Designing a minibinder against a Halopseudomonas CHAD domain-containing protein

Target, a CHAD domain-containing protein from Halopseudomonas: MKHKLLMTMNGQIRKLHAGVHDAEFDRHQLRIRVKRTRYLTDAFPSLSPLPNDAAASLKKAQAALGAWHDHFQWCLRVQQEDELESLAQKWADAAEQELKVAETALKKLARLLPDK

Starting binder: MKIVPKDEFAVYIAQFILLYAEEKDDDIENLPKSIAEYINSKEEFDENDLLEIFAKYKKENPDNVDEELFKKLFDKFMG

Co-folded model of the target and the binder:
Amino acid sequence: MKHKLLMTMNGQIRKLHAGVHDAEFDRHQLRIRVKRTRYLTDAFPSLSPLPNDAAASLKKAQAALGAWHDHFQWCLRVQQEDELESLAQKWADAAEQELKVAETALKKLARLLPDK
Amino acid sequence: MKIVPKDEFAVYIAQFILLYAEEKDDDIENLPKSIAEYINSKEEFDENDLLEIFAKYKKENPDNVDEELFKKLFDKFMG
Repeated sequence: MKHKLLMTMNGQIRKLHAGVHDAEFDRHQLRIRVKRTRYLTDAFPSLSPLPNDAAASLKKAQAALGAWHDHFQWCLRVQQEDELESLAQKWADAAEQELKVAETALKKLARLLPDK
Repeated sequence: MKIVPKDEFAVYIAQFILLYAEEKDDDIENLPKSIAEYINSKEEFDENDLLEIFAKYKKENPDNVDEELFKKLFDKFMG
């Protein structure tokens, strides 16, 4: 088994585990850790220590965090452009709801990730 | 032409994946699975295999192709 690739994957899983168990950790940075972990484990499934339930939860968390991120970026753009102000509340409401969905998925992921 | 075994090629692809996840806001849905299938189909890889993976990436992400990111991976493979 290739040592470098396994060390890289386990390192990303450890970072993800730390992030999902830390309520103070920035959710934009957590999104990046979720993305890295999902892509590596999907690309090298024979090396992944994740059980199927954890892998499924990881995909759901990524989708929810992605939707939240997209609307968050649109909210930032609206603050910079007056003609988009009529959409501001709609996108802020969507971002808030999507973050709630993401937090639910992250709680499930935290329970399913292997310790250590 | 550089020919590498599966395990070494996998390290280069892992570097691409990590760079992508950090540098790009967009998600790729089917590419990781396609890469897994491709890597498992062979025991040795060269630069043409990188071009195949990039072609799959372009096909799955036509509005979001990042040639600079791929060039970084290609340079690492060739270097």

All structures here are computed models, and all binding outcomes are predicted from them rather than measured.

Problem: Binder loop residue D25 has a backbone hydrogen bond with target R31. What is the binding verdict on D25P?

Solution: Unfavorable, with much weaker predicted binding. The mutant has no reliable docked position, perhaps because proline restricts the loop's shape. The starting binder remains the parent sequence.

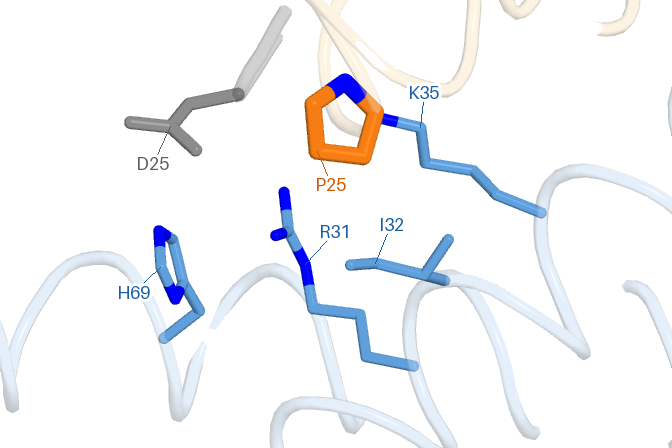
D25P overlaid on the earlier pose, with the old side chain gray, the new one orange, and target R31, I32, K35 and H69 blue. Only one of the repeated predictions is pictured each time, with dashes for its possible hydrogen bonds; the text follows the consensus of the predictions, so the two can differ.

Problem: In binder helix 1, E22 forms a salt bridge with target R36. How does E22Y compare with the parent sequence?

Solution: It is predicted to fall far short and is dropped. No convincing complex emerges, plausibly because neutral tyrosine cannot replace the charge pair.

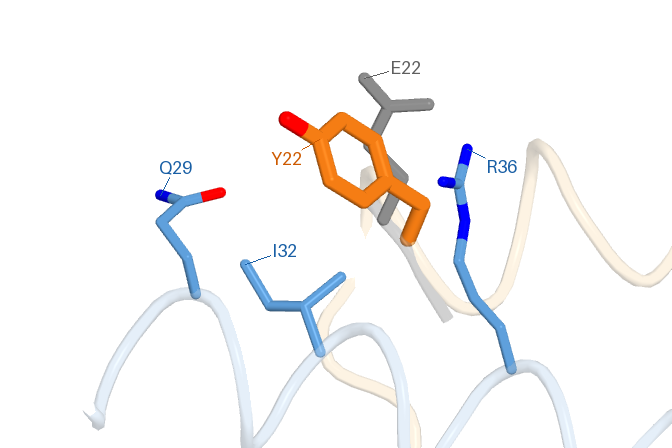
E22Y with target Q29, I32 and R36.

Problem: In binder helix 2, A36 rests against target A43 and P45. Would A36L be preferred for engaging the target?

Solution: No, the parent sequence is predicted to bind far better and stays. Leucine keeps only P45, and binder I28 loses its backbone hydrogen bond with target R38. The branched side chain may fit awkwardly here.

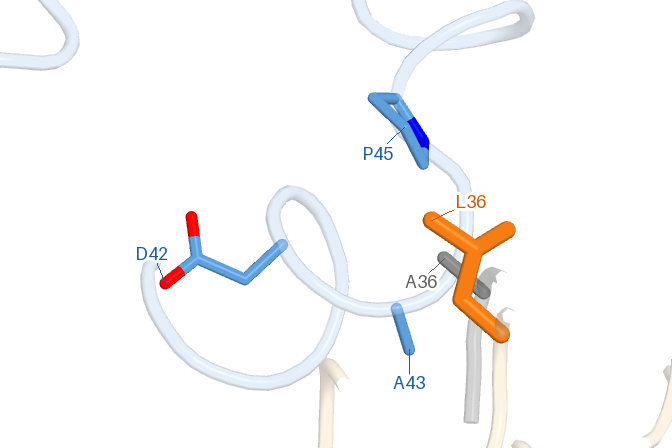
A36L with target D42, A43 and P45.

Problem: In binder helix 1, A10 lies against target F44. Predict the effect of A10G on complex formation.

Solution: Complex formation is predicted to be favored, and A10G joins the parent sequence. Glycine only grazes target L5 and F44. Removing the methyl group may let the helix settle more comfortably.

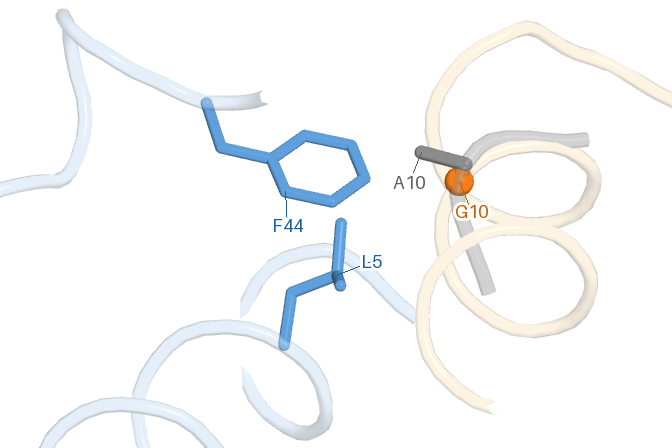
A10G with target L5 and F44.

Problem: In binder helix 1, L18 contacts target Q12, R36 and L40. True or false: L18Q weakens binding.

Solution: True, predicted binding weakens, so leucine stays. Glutamine merely brushes target T8 and R36. Binder D27 trades target R31 for R38, Y39 and Q62, while binder V11 and D26 lose their contacts with target M1 and K35, respectively. A polar amide probably fills this site less well.

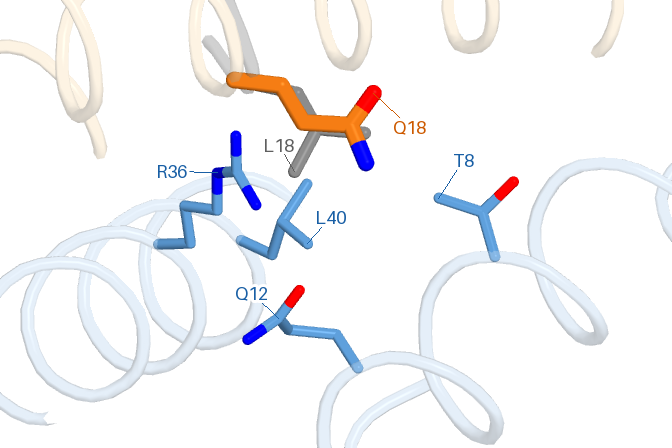
L18Q with target T8, Q12, R36 and L40.

Problem: Binder E22 pairs with target R36. True or false: E22K strengthens binding.

Solution: False; predicted binding gets much weaker, and the change is discarded. Lysine hardly contacts R36, binder D25 leaves target H69, and binder A36 leaves target P45. Replacing attraction with like-charge repulsion is the likely cause.

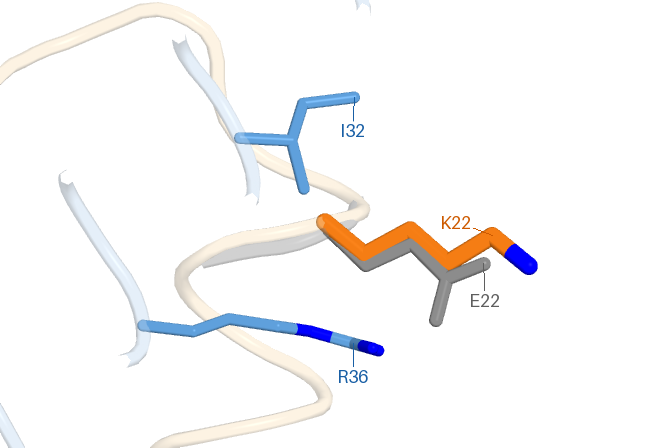
E22K with target I32 and R36.

Problem: Binder D25 now has a backbone hydrogen bond and a salt bridge with target R31, and it leans on and hydrogen-bonds to target H69. What is the verdict on D25A?

Solution: Unfavorable: modelled binding is far weaker, so aspartate stays. Backbone hydrogen bonds with target K35 appear at binder A25 and E22, but binder D26, D27 and I28 lose their respective links to target K35, R31 and R38. The carboxylate probably helps position the whole loop.

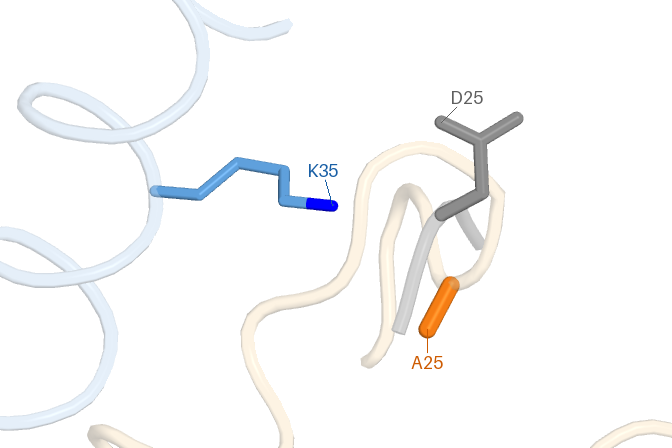
D25A with target K35, the old binder overlaid on the new pose.

Problem: Binder A36 touches target A43 and P45. Evaluate A36H against the parent sequence.

Solution: It is predicted to outperform the parent sequence and replaces it. Histidine keeps both contacts. Binder L18 gains a backbone hydrogen bond with target R36, while binder D25 loses its hydrogen bond to target H69. Since leucine fares badly here, the flat, polar ring may matter more than size.

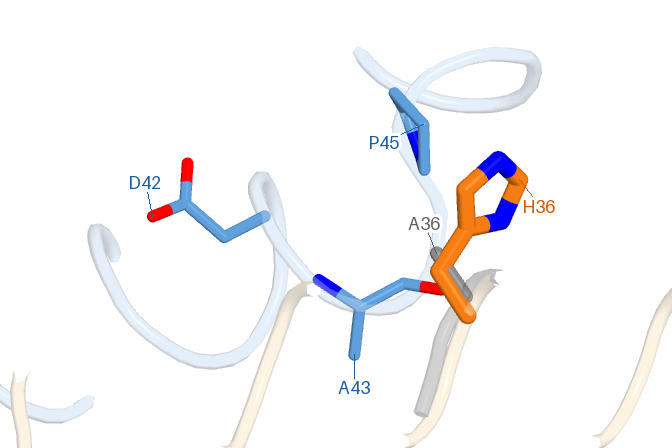
A36H with target D42, A43 and P45.

Problem: Binder loop residue E29 forms salt bridges with target R38 and K59, plus a backbone hydrogen bond with R38. Would E29D be preferred?

Solution: No, the parent sequence is expected to bind far better and is kept. Aspartate holds R38 but loses K59, probably for lack of reach. Backbone hydrogen bonds also vanish between binder L18 and target R36, and between binder I28 and target R38.

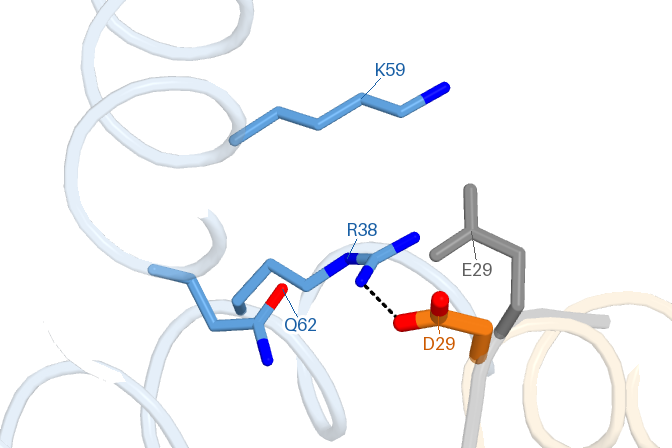
E29D with target R38, K59 and Q62.

Problem: In the current parent sequence, D25 has a backbone hydrogen bond with target R31 and touches target H69. Predict how D25P affects complex formation here.

Solution: It is predicted to be strongly disfavored, and the mutant is dropped. Again no dependable pose results. Proline removes both the charge and the backbone NH, and its ring may distort the loop.

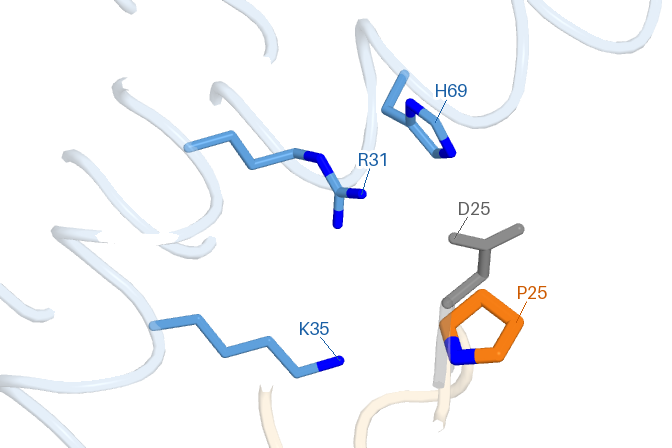
D25P with target R31, K35 and H69.

Problem: In binder helix 1, Y12 has no consistent target contact. True or false: Y12K weakens binding.

Solution: True, predicted binding becomes far weaker, so tyrosine stays. The mutant cannot be placed confidently on the target. Interface contacts do not explain this, though tyrosine might support the binder's own fold.

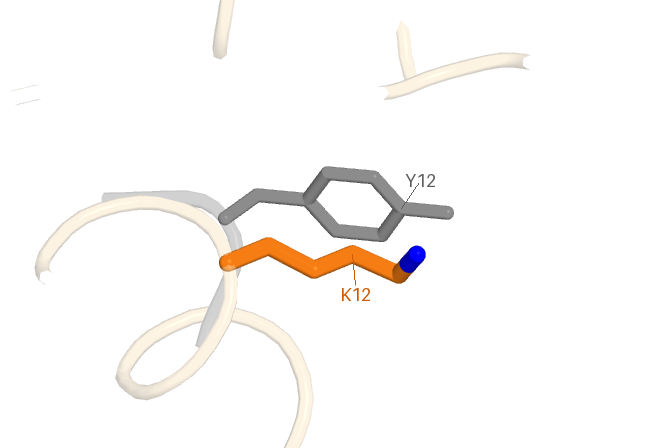
Y12K, with no target residue close enough to draw.

Problem: In binder helix 2, E37 makes no lasting contact with the target. True or false: E37D strengthens binding.

Solution: False; computed binding is much weaker, and glutamate is retained. Aspartate has no steady partner either. Binder D25 gains a salt bridge with target R31, but binder A21 leaves target Y39, and binder I28 and E29 lose backbone hydrogen bonds with target R38. The effect seems indirect, possibly reflecting aspartate's lower helix propensity.

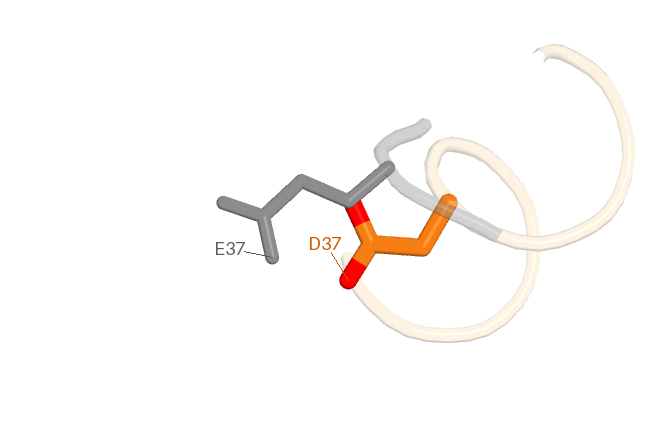
E37D, with no target residue close enough to draw.

Problem: In binder helix 1, A21 nestles among target K35, R36 and Y39, with a backbone hydrogen bond to K35. What is the verdict on A21I?

Solution: Unfavorable: predicted binding drops sharply, so alanine stays. Isoleucine touches only Y39. Binder D25 gains salt bridges with target R31 and K35, but binder L18, K24 and D25 lose backbone hydrogen bonds to the target. The extra bulk probably pries open a snug fit.

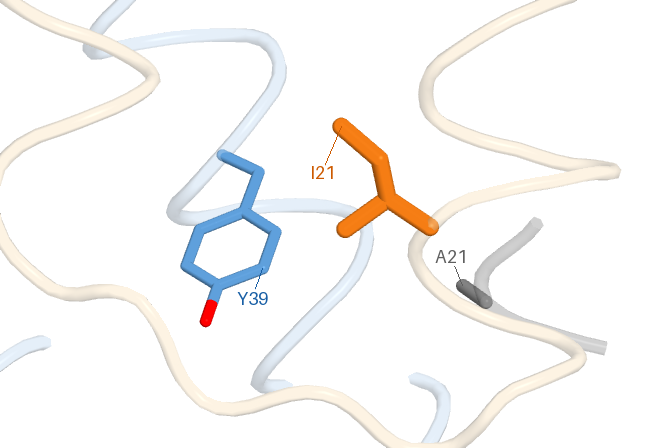
A21I with target Y39, the old binder overlaid on the new pose.

Problem: In binder helix 1, I13 sits against target F44. How does I13E compare with the parent sequence?

Solution: It is predicted to underperform by a wide margin and is set aside. Its bound position is uncertain, plausibly because burying a charge against phenylalanine is costly.

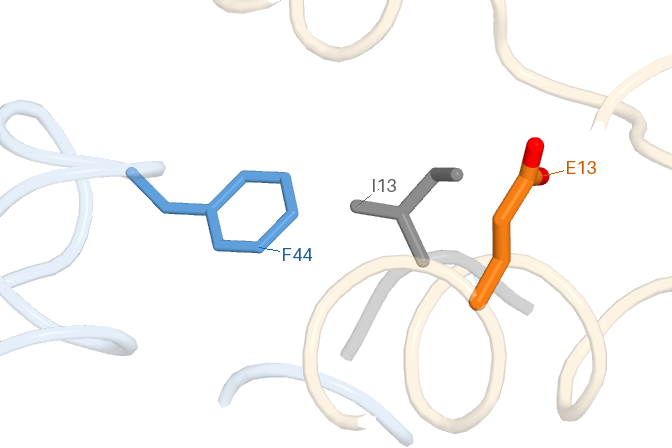
I13E with target F44.

Problem: Binder G10 lightly touches target L5 and F44. Would G10A be preferred for engaging the target?

Solution: No, the parent sequence is predicted to bind better and keeps glycine. Alanine presses on F44 and binder D25 regains its hydrogen bond to target H69. However, binder I13 loses F44, and binder L18 loses its backbone hydrogen bond with target R36. The methyl group may hinder the helix's seating, consistent with A10G.

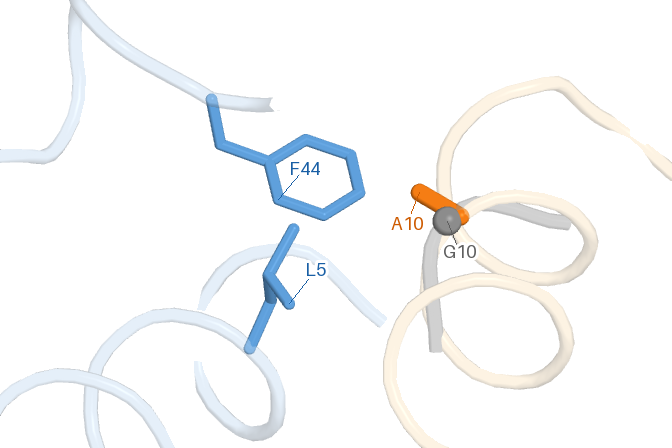
G10A with target L5 and F44.

Problem: Binder L18 lies against target Q12 and R36, with a backbone hydrogen bond to R36. Predict the effect of L18F on complex formation.

Solution: Complex formation is predicted to be strongly disfavored, so leucine stays. No reliable arrangement emerges, perhaps because the rigid ring is too bulky. Together with L18Q, this suggests that both shape and hydrophobicity matter.

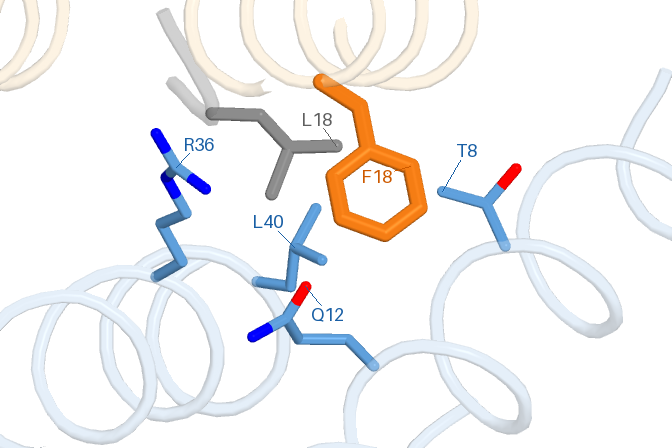
L18F with target T8, Q12, R36 and L40.

The best design carries A10G and A36H and is predicted to bind far better than the starting binder: MKIVPKDEFGVYIAQFILLYAEEKDDDIENLPKSIHEYINSKEEFDENDLLEIFAKYKKENPDNVDEELFKKLFDKFMG

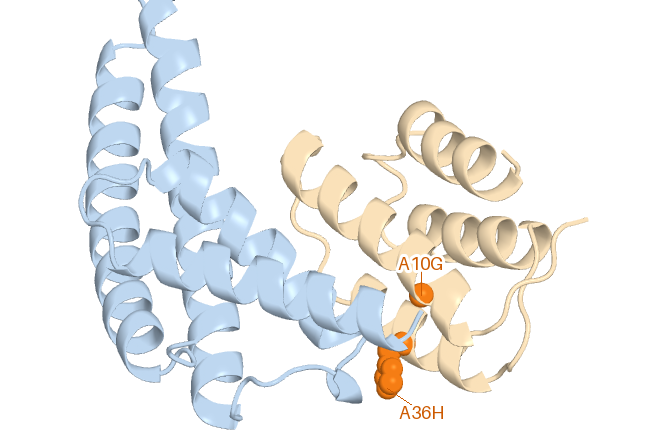
The final complex, with the target pale blue, the binder pale orange, and the changes A10G and A36H as orange spheres.

The predictions favor a binder whose acidic side chains meet the target's basic ones: E22 with target R36, D27 with target R31 and K35, and a full-length glutamate at 29 spanning target R38 and K59. They also favor aspartate at 25, within a loop that forms backbone hydrogen bonds with target R31, K35, R38 and Y39.

Closely fitted nonpolar side chains carry much of the remaining modelled interface: binder I13 and I39 on target F44, binder I17, I28 and P32 on target Y39, and binder L18 against target Q12 and R36. Among the residues tried, the binder does best with glycine at 10, alanine at 21 and histidine at 36.

The predictions argue against proline or alanine at binder position 25, losing the acid at 22, shortening 29, a charge at 13, bulk at 21, glutamine or phenylalanine at 18, and leucine at 36. They also favor keeping binder Y12 and E37, although neither steadily touches the target.